The target was a DUF1080 domain-containing protein from a Bacteroidota bacterium, possibly represented by just one domain: MFSRKLKTLKYLYIAVAALLLACASEEQPVEITLFNGEDLSGWHLYNEEKTPSIWSVEDGLLTCDPSNDGAFGDLVTDLTYEGDYIFQCSWRVDSAGNSGIFFHVLETQSLAAPWMSGVEYQILDHSDTTNHNYGDPTRMSGALYGFQELPDSLIYHQGDWNRTEVHMKGGVITYFLNGVQTAQMDLNGEPWKAAVAASRFQEYDAFGKPRNGRIGLQAWKGRVQFKDITLRR

The starting binder was a nanobody (VHH) of 117 residues: DVQLVESGGGVVQPGGSLRLSCVASGYTGTFDEMGWYRQAPGKEREKVAHILIGGGAGYADSAKGRFTISRDESKNTVYLQMNSLRPEDTAAYYCRAMDFDDDLSYWGQGTLVTVSS

Structure prediction before any mutation:
Amino acid sequence: MFSRKLKTLKYLYIAVAALLLACASEEQPVEITLFNGEDLSGWHLYNEEKTPSIWSVEDGLLTCDPSNDGAFGDLVTDLTYEGDYIFQCSWRVDSAGNSGIFFHVLETQSLAAPWMSGVEYQILDHSDTTNHNYGDPTRMSGALYGFQELPDSLIYHQGDWNRTEVHMKGGVITYFLNGVQTAQMDLNGEPWKAAVAASRFQEYDAFGKPRNGRIGLQAWKGRVQFKDITLRR
Amino acid sequence: DVQLVESGGGVVQPGGSLRLSCVASGYTGTFDEMGWYRQAPGKEREKVAHILIGGGAGYADSAKGRFTISRDESKNTVYLQMNSLRPEDTAAYYCRAMDFDDDLSYWGQGTLVTVSS
């Protein structure tokens, strides 16, 4: 004959276990595919309706080739993103290539390009020693362009795929290149505001401010390709 | 040495049109951004329009729908077509050209636009 204490302890243990299971069932991050590998659905040229452009899909790769006859311009997401997220992509840049990824982009007719509002994750061909950015640790691949020195431990895959990860959390943006943290900045902080005020970006009131904004891919010089472009919330 | 020379200013009646031109000399290559600014008497200089290499353009609210910026990269020239001019468009208009690679910015000496009856 089991005592009432043994039965009561059993139900208490079951209830505690159920509570722990409920806590362990917290919502998992949702991964959104931003590039479908087939066409430019979900993307458009900044401030443009639509047009044949220098952006295309080649063998499942999102490709920018500025030598093409189509309209020149930066590519931005059709949707805007607010709050916390993790952005990921892989990219490969050809010889003399220069590109970038923009975050917090404001699309407006008073600003000609995403870089006038969004902060840039730099993409550069490191074999081009004649590029004016070469050797500047604030302007090589993975940099928060023009603002923070890259780490000495930088991992860069010359002529091959590089993996970018960008964390946006509570107004703090953190960059990674091939698993190595390359930049971190509180975009609401006074150090950031002072840095912007001391830079050429000071003339752009929208620059570097967290918002419900677009993600952009830079068209600049040379050919660049992107794949596996995702957003995780 | 790099020089920017504006032309096409003058006196025009309200509702009229003017086309400003700015020719850059002494620069090898293509400017990353060119633009038009204006300064009315007693006011601060304001951006009117700008255009990037590749043709992307932006306009101040006061210019949108009335002014069109364009460039001819082969001639190092930027234009501002100004339509439906108003008395408040009266200002000195300045051309600006920028080389982002070298962090260089150049200004013209200005051309006067007067909109009056």

The site consisted mostly of target loops, along with the helical residues Trp115 and Met116. The nanobody met it mainly through its binding loops, CDR1, CDR2 and CDR3. Residues are numbered sequentially along each chain, not by an antibody scheme. All structures and binding outcomes here are computed predictions, with no measurements behind them.

## Variant 1: positions 33 and 59

The binder's Glu33 was changed to Met, and Tyr59 to Phe. Glu33, in CDR1, had hydrogen-bonded to the target's Tyr204, while Tyr59, in CDR2, had a backbone-to-backbone hydrogen bond with the target's Gln109.

The predicted verdict on the pair was a loss, and the starting design stayed. The variant could not be placed reliably on the target, so its contacts offered no explanation and neither mutation could be singled out.

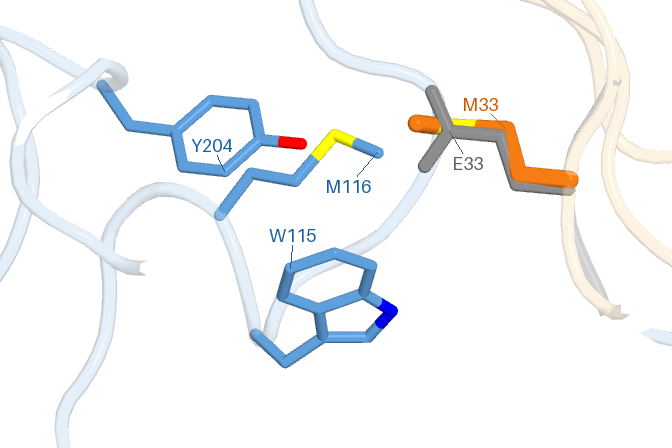
Glu33 to Met beside the target's Trp115, Met116 and Tyr204, with the old side chain gray, the new one orange and target residues blue. These views use one predicted model apiece and draw its polar contacts as dashes; the text counts only contacts that most of the models share.

## Variant 2: positions 52 and 101

Leu52 to Met in CDR2 was paired with Asp101 to Asn in CDR3. Leu52 had rested against the target's Ala112, Trp115 and Met116, and Asp101 had touched and hydrogen-bonded to its His132.

Following these mutations, the complex showed impaired binding in the prediction, and both were dropped. Again no dependable pose emerged. Flexible methionine may fill a hydrophobic patch less snugly than branched leucine, but the pair left the cause open.

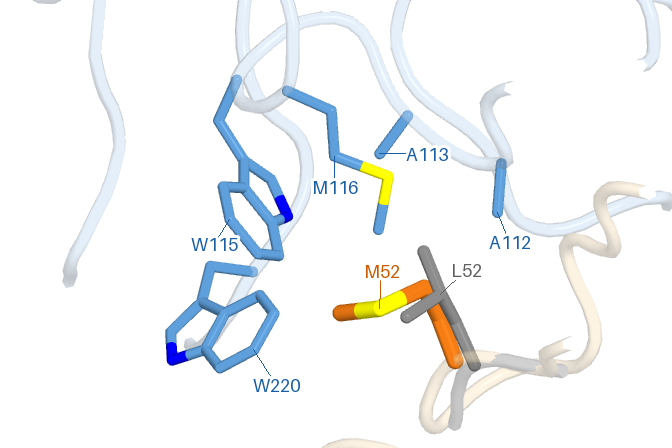
Leu52 to Met near the target's Ala112, Trp115 and Met116.

## Variant 3: position 59

Tyr59, whose backbone bonded to that of the target's Gln109, was changed to Ile.

The model indicated a stronger interface, making this the best design so far. Ile59 kept the same backbone bond, so the contacts did not explain the gain. A β-branched residue may help hold the chain in an extended shape suited to that bond.

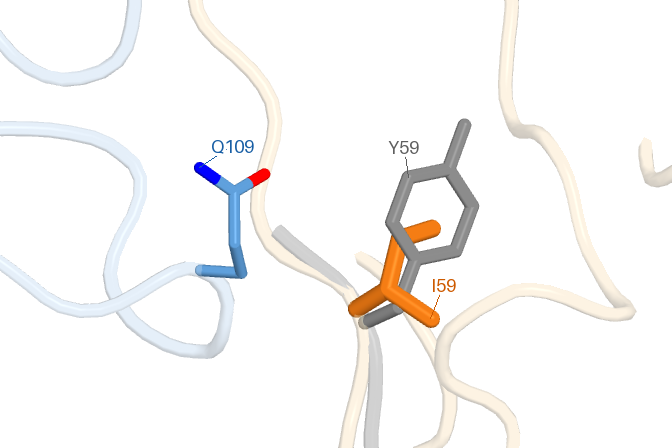
Tyr59 to Ile next to the target's Gln109.

## Variant 4: position 50

His50 in CDR2 was changed to Phe. The histidine had lain against the target's Leu111, Ala112 and Met116 and hydrogen-bonded to the backbone of Ala112.

After this mutation, predicted affinity was far lower, and His50 was retained. No reliable pose was found. Phenylalanine is larger and lacks ring nitrogens, so it probably crowded the site or left the target's backbone without its hydrogen-bond partner.

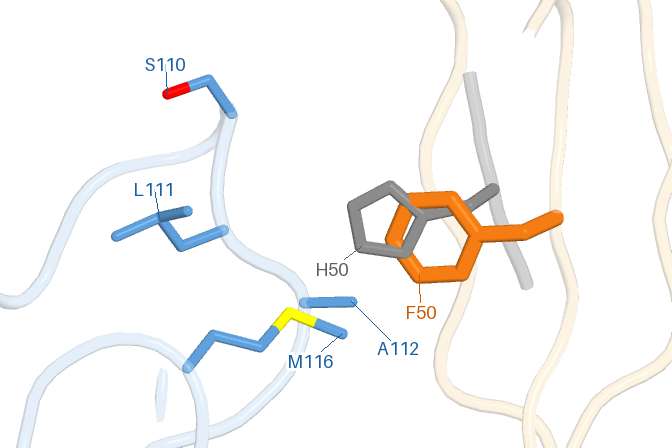
His50 to Phe beside the target's Leu111, Ala112 and Met116.

## Variant 5: position 101

Asp101, which touched and hydrogen-bonded to the target's His132, was changed to Ser.

The variant was predicted to bind about as tightly as the best design so far and was not adopted. Ser101 still touched His132 but made no hydrogen bond, suggesting that neither that bond nor the negative charge contributed much.

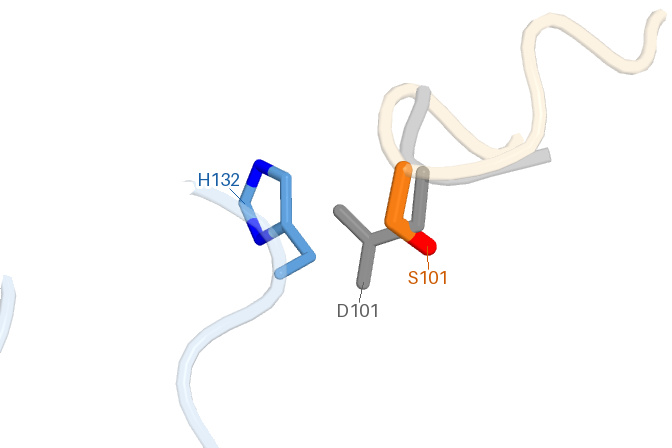
Asp101 to Ser next to the target's His132.

## Variant 6: positions 54 and 101

Gly54 to Arg in CDR2 was combined with Asp101 to Ser. Gly54 had only grazed the target's Phe72, and Asp101 still had its bond to His132.

This variant showed improved predicted binding, and both mutations were carried forward. Arg54 lay against the target's Phe72 and Trp220 and hydrogen-bonded to the Trp220 backbone, while Ser101 touched His132. Elsewhere in the binder, Ile53 lost contact with Trp220, framework residue Lys47 formed a salt bridge with the target's Glu203, and Glu33 now sat near that same negative charge.

Because Ser101 alone had been neutral, the gain probably came from arginine, whose long chain and flat, hydrogen-bonding tip suit aromatic rings beside exposed backbone.

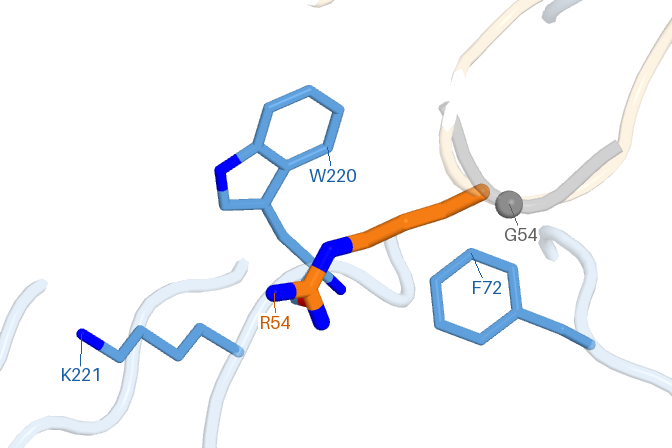
Gly54 to Arg near the target's Phe72, Trp220 and Lys221.

## Variant 7: positions 50 and 100

His50 was changed to Ala, and Phe100 in CDR3 to Met. His50 had bonded to the target's Ala112 backbone and touched Ala112 and Met116; Phe100 had nestled against its Trp115, Arg200 and Trp220.

The computed verdict was a large loss, and neither mutation was kept. Met100 preserved the phenylalanine's partners, whereas Ala50 made no lasting contact with the target. That pointed toward the missing histidine, although a cost from Met100 could not be excluded.

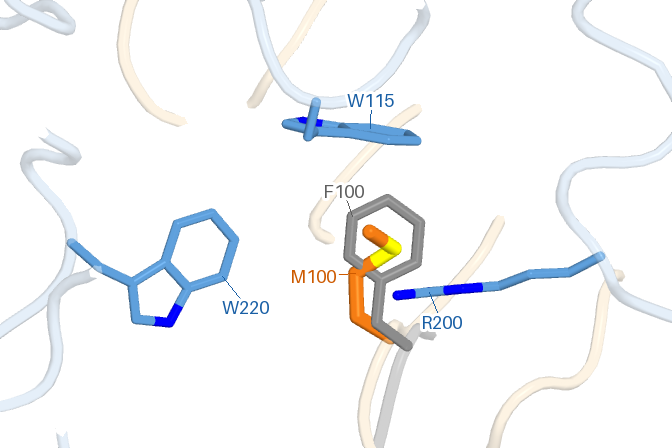
Phe100 to Met among the target's Trp115, Arg200 and Trp220.

## Variant 8: positions 50 and 54

His50 to Phe was paired with Arg54 to Lys. His50 had engaged the target's Ala112 and Met116, and Arg54 its Phe72 and Trp220, each with a hydrogen bond to target backbone.

Following these mutations, modelled binding was severely impaired, and the pair was discarded. The complex had no trustworthy pose. Phe50 alone had already caused a large loss, so little could be learned about lysine at 54.

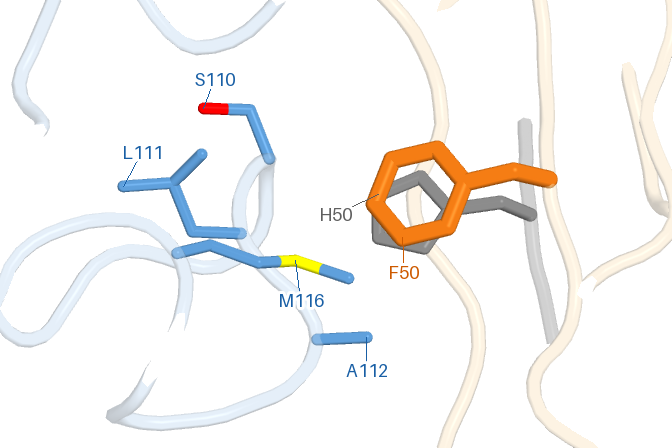
His50 to Phe near the target's Ser110, Leu111, Ala112 and Met116.

## Variant 9: position 56

Gly56 in CDR2, which only brushed the target's Ala112, was changed to Lys.

According to the model, this strengthened the interface, and Lys56 joined the best design so far. It formed a salt bridge with the target's Glu48, an acid that glycine had no side chain to reach. The new charge pair apparently outweighed the loss of Arg54's packing against Trp220.

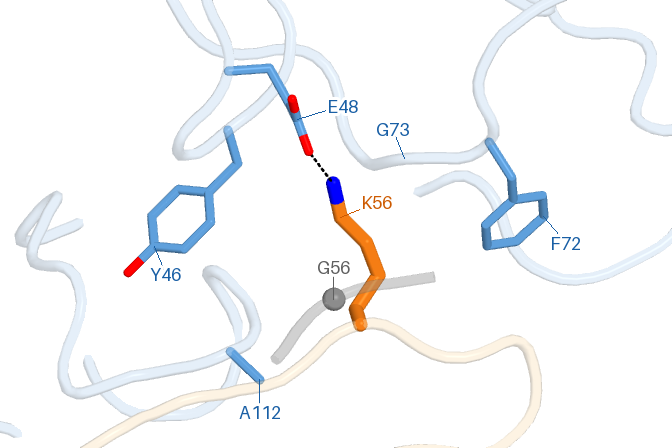
Gly56 to Lys near the target's Tyr46, Glu48 and Phe72.

## Variant 10: positions 33 and 101

Glu33 to Met was combined with Ser101 to Asn. Glu33 had hydrogen-bonded to the target's Tyr204 while lying close to its negatively charged Glu203, and Ser101 had touched His132.

After these mutations, predicted affinity was higher, and both were carried forward. Met33 only skimmed the target's Met116 and Tyr204, Asn101 stayed against His132, and the binder's His50 lost contact with Leu111.

Relief of repulsion from Glu203 was a plausible cause, though neither mutation was tested alone. Met33 and Asn101 had each appeared in a losing pair, in variants 1 and 2, so their effects there may have depended on the accompanying mutation or the earlier background.

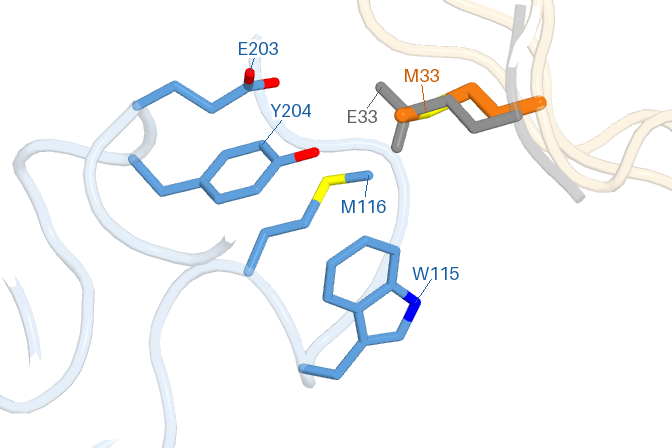
Glu33 to Met beside the target's Met116, Glu203 and Tyr204.

## Variant 11: positions 96 and 100

In CDR3, Arg96 was changed to Lys and Phe100 to Leu. Arg96 had formed a salt bridge with the target's Glu203, and Phe100 had leaned on its Trp115 and Arg200.

The complex was expected to be about as tight as that of the best design so far, which stayed in place. Lys96 kept the salt bridge, and Leu100 kept both partners and added a hydrogen bond from its backbone to Arg200. The binder's Lys47 lost its bridge to Glu203. Preserving charge at 96 and hydrophobic bulk at 100 seemed sufficient.

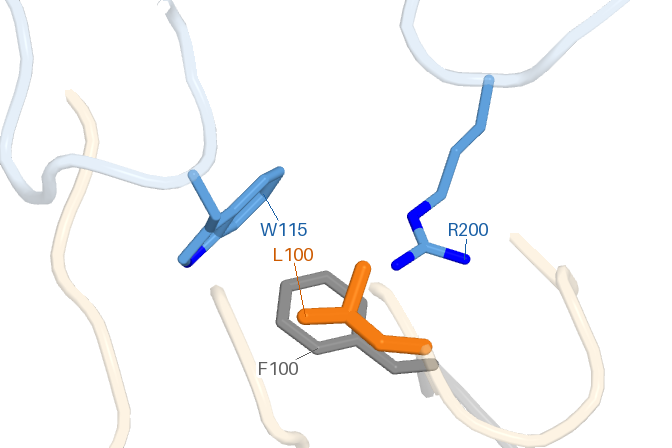
Phe100 to Leu against the target's Trp115 and Arg200.

## Variant 12: positions 52 and 56

Leu52 to Phe was paired with Lys56 to Asn. Leu52 had sat against the target's Ala112 and Met116. Lys56 had bridged to its Glu48 and also hydrogen-bonded to the Tyr46 backbone.

The variant showed greatly reduced predicted binding and was set aside. Phe52 contacted the target's Ala113, Trp115 and Met116, while Asn56 bonded to the Ala112 backbone in place of lysine's partners. The binder's Met33 settled against Met116, and Lys47 lost its bridge to Glu203. The lost charge pairs probably hurt, and the bulkier ring at 52 may have added strain.

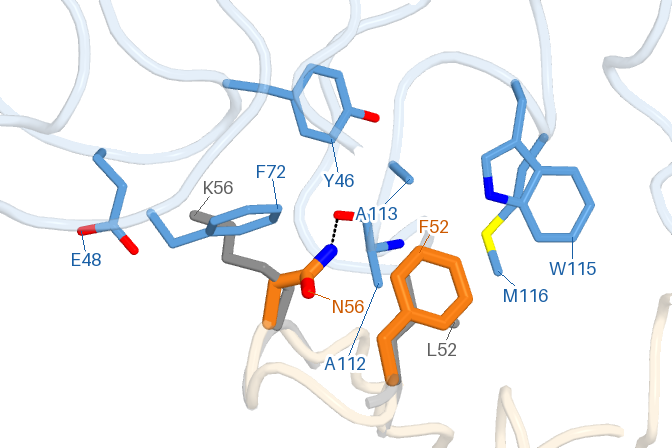
Leu52 to Phe and Lys56 to Asn near the target's Tyr46, Glu48, Ala112, Trp115 and Met116.

## Variant 13: positions 54 and 59

Arg54 was changed to Val, and Ile59 to Leu. Arg54 had touched the target's Phe72 and bonded to its Trp220 backbone; Ile59 had the backbone bond with Gln109.

The prediction was a loss, so Arg54 and Ile59 remained. Val54 touched Phe72 and Trp220 without the hydrogen bond, and Leu59 kept its bond to Gln109. The binder's Lys64 gained contact with Gln109, but Leu52 lost Met116 and Lys56 lost Tyr46. Either the missing polar tip at 54 or the loss of β-branching at 59 could have unsettled CDR2.

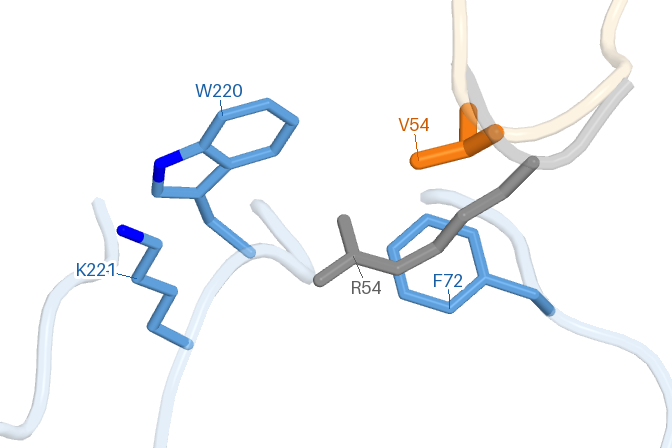
Arg54 to Val beside the target's Phe72 and Trp220.

## Variant 14: position 57

Ala57 in CDR2, in marginal contact with the target's Gln109 and Ala112, was changed to Thr.

Following this mutation, modelled binding was essentially unchanged, and Ala57 stayed. Thr57 made the same faint contacts, suggesting that its hydroxyl found no useful partner.

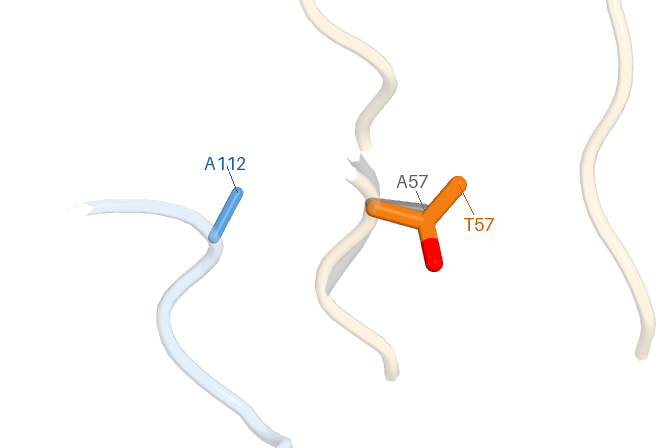
Ala57 to Thr near the target's Ala112.

## Variant 15: position 58

Gly58 in CDR2 was changed to Tyr. The glycine had lightly touched the target's loop from Gln109 to Ala112.

The model indicated a weaker interface, and Gly58 was retained. Tyr58 pressed against Gln109 and Ser110, but the nanobody adopted a different pose. The original arrangement probably had no room for a ring so close to this loop.

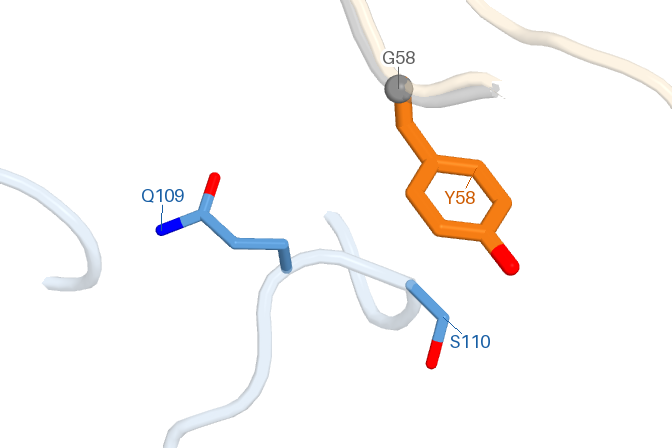
Gly58 to Tyr near the target's Gln109 and Ser110, with the old binder laid onto the new pose.

## Variant 16: position 32

Asp32 in CDR1, which just reached the target's Trp220, was changed to Glu.

After this mutation, predicted affinity was about the same, and it was not kept. The longer Glu32 lay against Trp220, and the binder's Lys64 touched Gln109. An acidic side chain may simply gain little from meeting an aromatic ring.

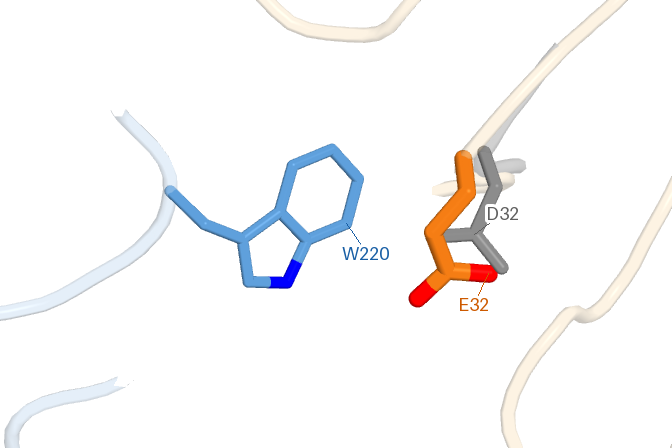
Asp32 to Glu next to the target's Trp220.

## Variant 17: position 57

Ala57, still only grazing the target's Gln109 and Ala112, was changed to Phe.

The variant was predicted to bind about as tightly as the best design so far and was not adopted. Phe57 made only glancing contact with Gln109, Leu111 and Ala112, while the binder's Lys56 gained contact with the target's Phe72 and Gly73. As with threonine, the side chain seemed to lie mostly outside the interface.

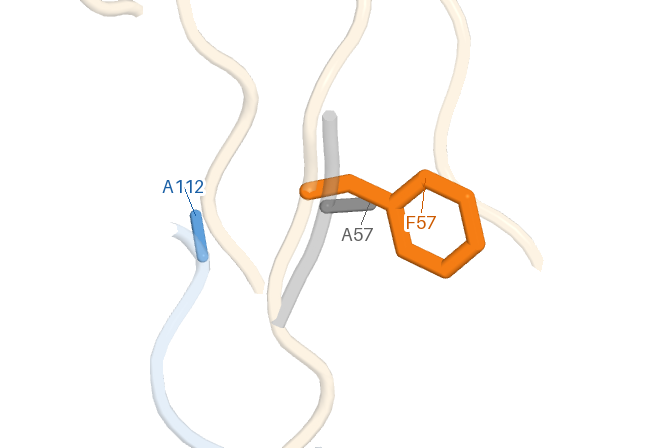
Ala57 to Phe near the target's Ala112.

## The resulting design and its site

The best design overall was variant 10: DVQLVESGGGVVQPGGSLRLSCVASGYTGTFDMMGWYRQAPGKEREKVAHILIRGKAGIADSAKGRFTISRDESKNTVYLQMNSLRPEDTAAYYCRAMDFNDDLSYWGQGTLVTVSS

It carried Glu33 to Met, Gly54 to Arg, Gly56 to Lys, Tyr59 to Ile and Asp101 to Asn. It was predicted to bind far better than the starting design, with a confidently modelled interface.

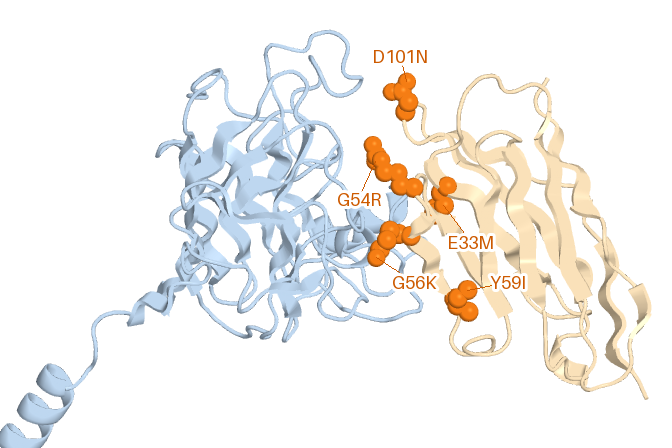
The whole final complex, with the target pale blue, the binder pale orange and the side chains that differ from the start as orange spheres.

The predictions favored a binder anchored through CDR2. His50 bonded to the target's Ala112 backbone, and every variant replacing it lost heavily. Leu52 covered Ala112 and Met116, and Ile53 met Trp220. Long, positive side chains suited position 54, where arginine reached Phe72 and the Trp220 backbone, and position 56, where lysine reached Glu48 and the Tyr46 backbone. Isoleucine was favored at 59, whose backbone paired with Gln109.

Outside CDR2, the favored design matched the target's charges: Lys47 and Arg96 faced Glu203, and the binder's Asp103, never varied, bridged to Arg139 and Arg200. Position 100 suited a hydrophobic side chain against Trp115 and Arg200, and small polar residues served at 101 beside His132. The substitutions tried at 32 and 57 made little difference.

The predictions argued against replacing His50 or putting a bulky residue at 58. More tentatively, since the evidence came from paired mutations, they favored keeping leucine at 52, retaining the positive side chains at 54 and 56, and avoiding an acid at 33 near the target's Glu203.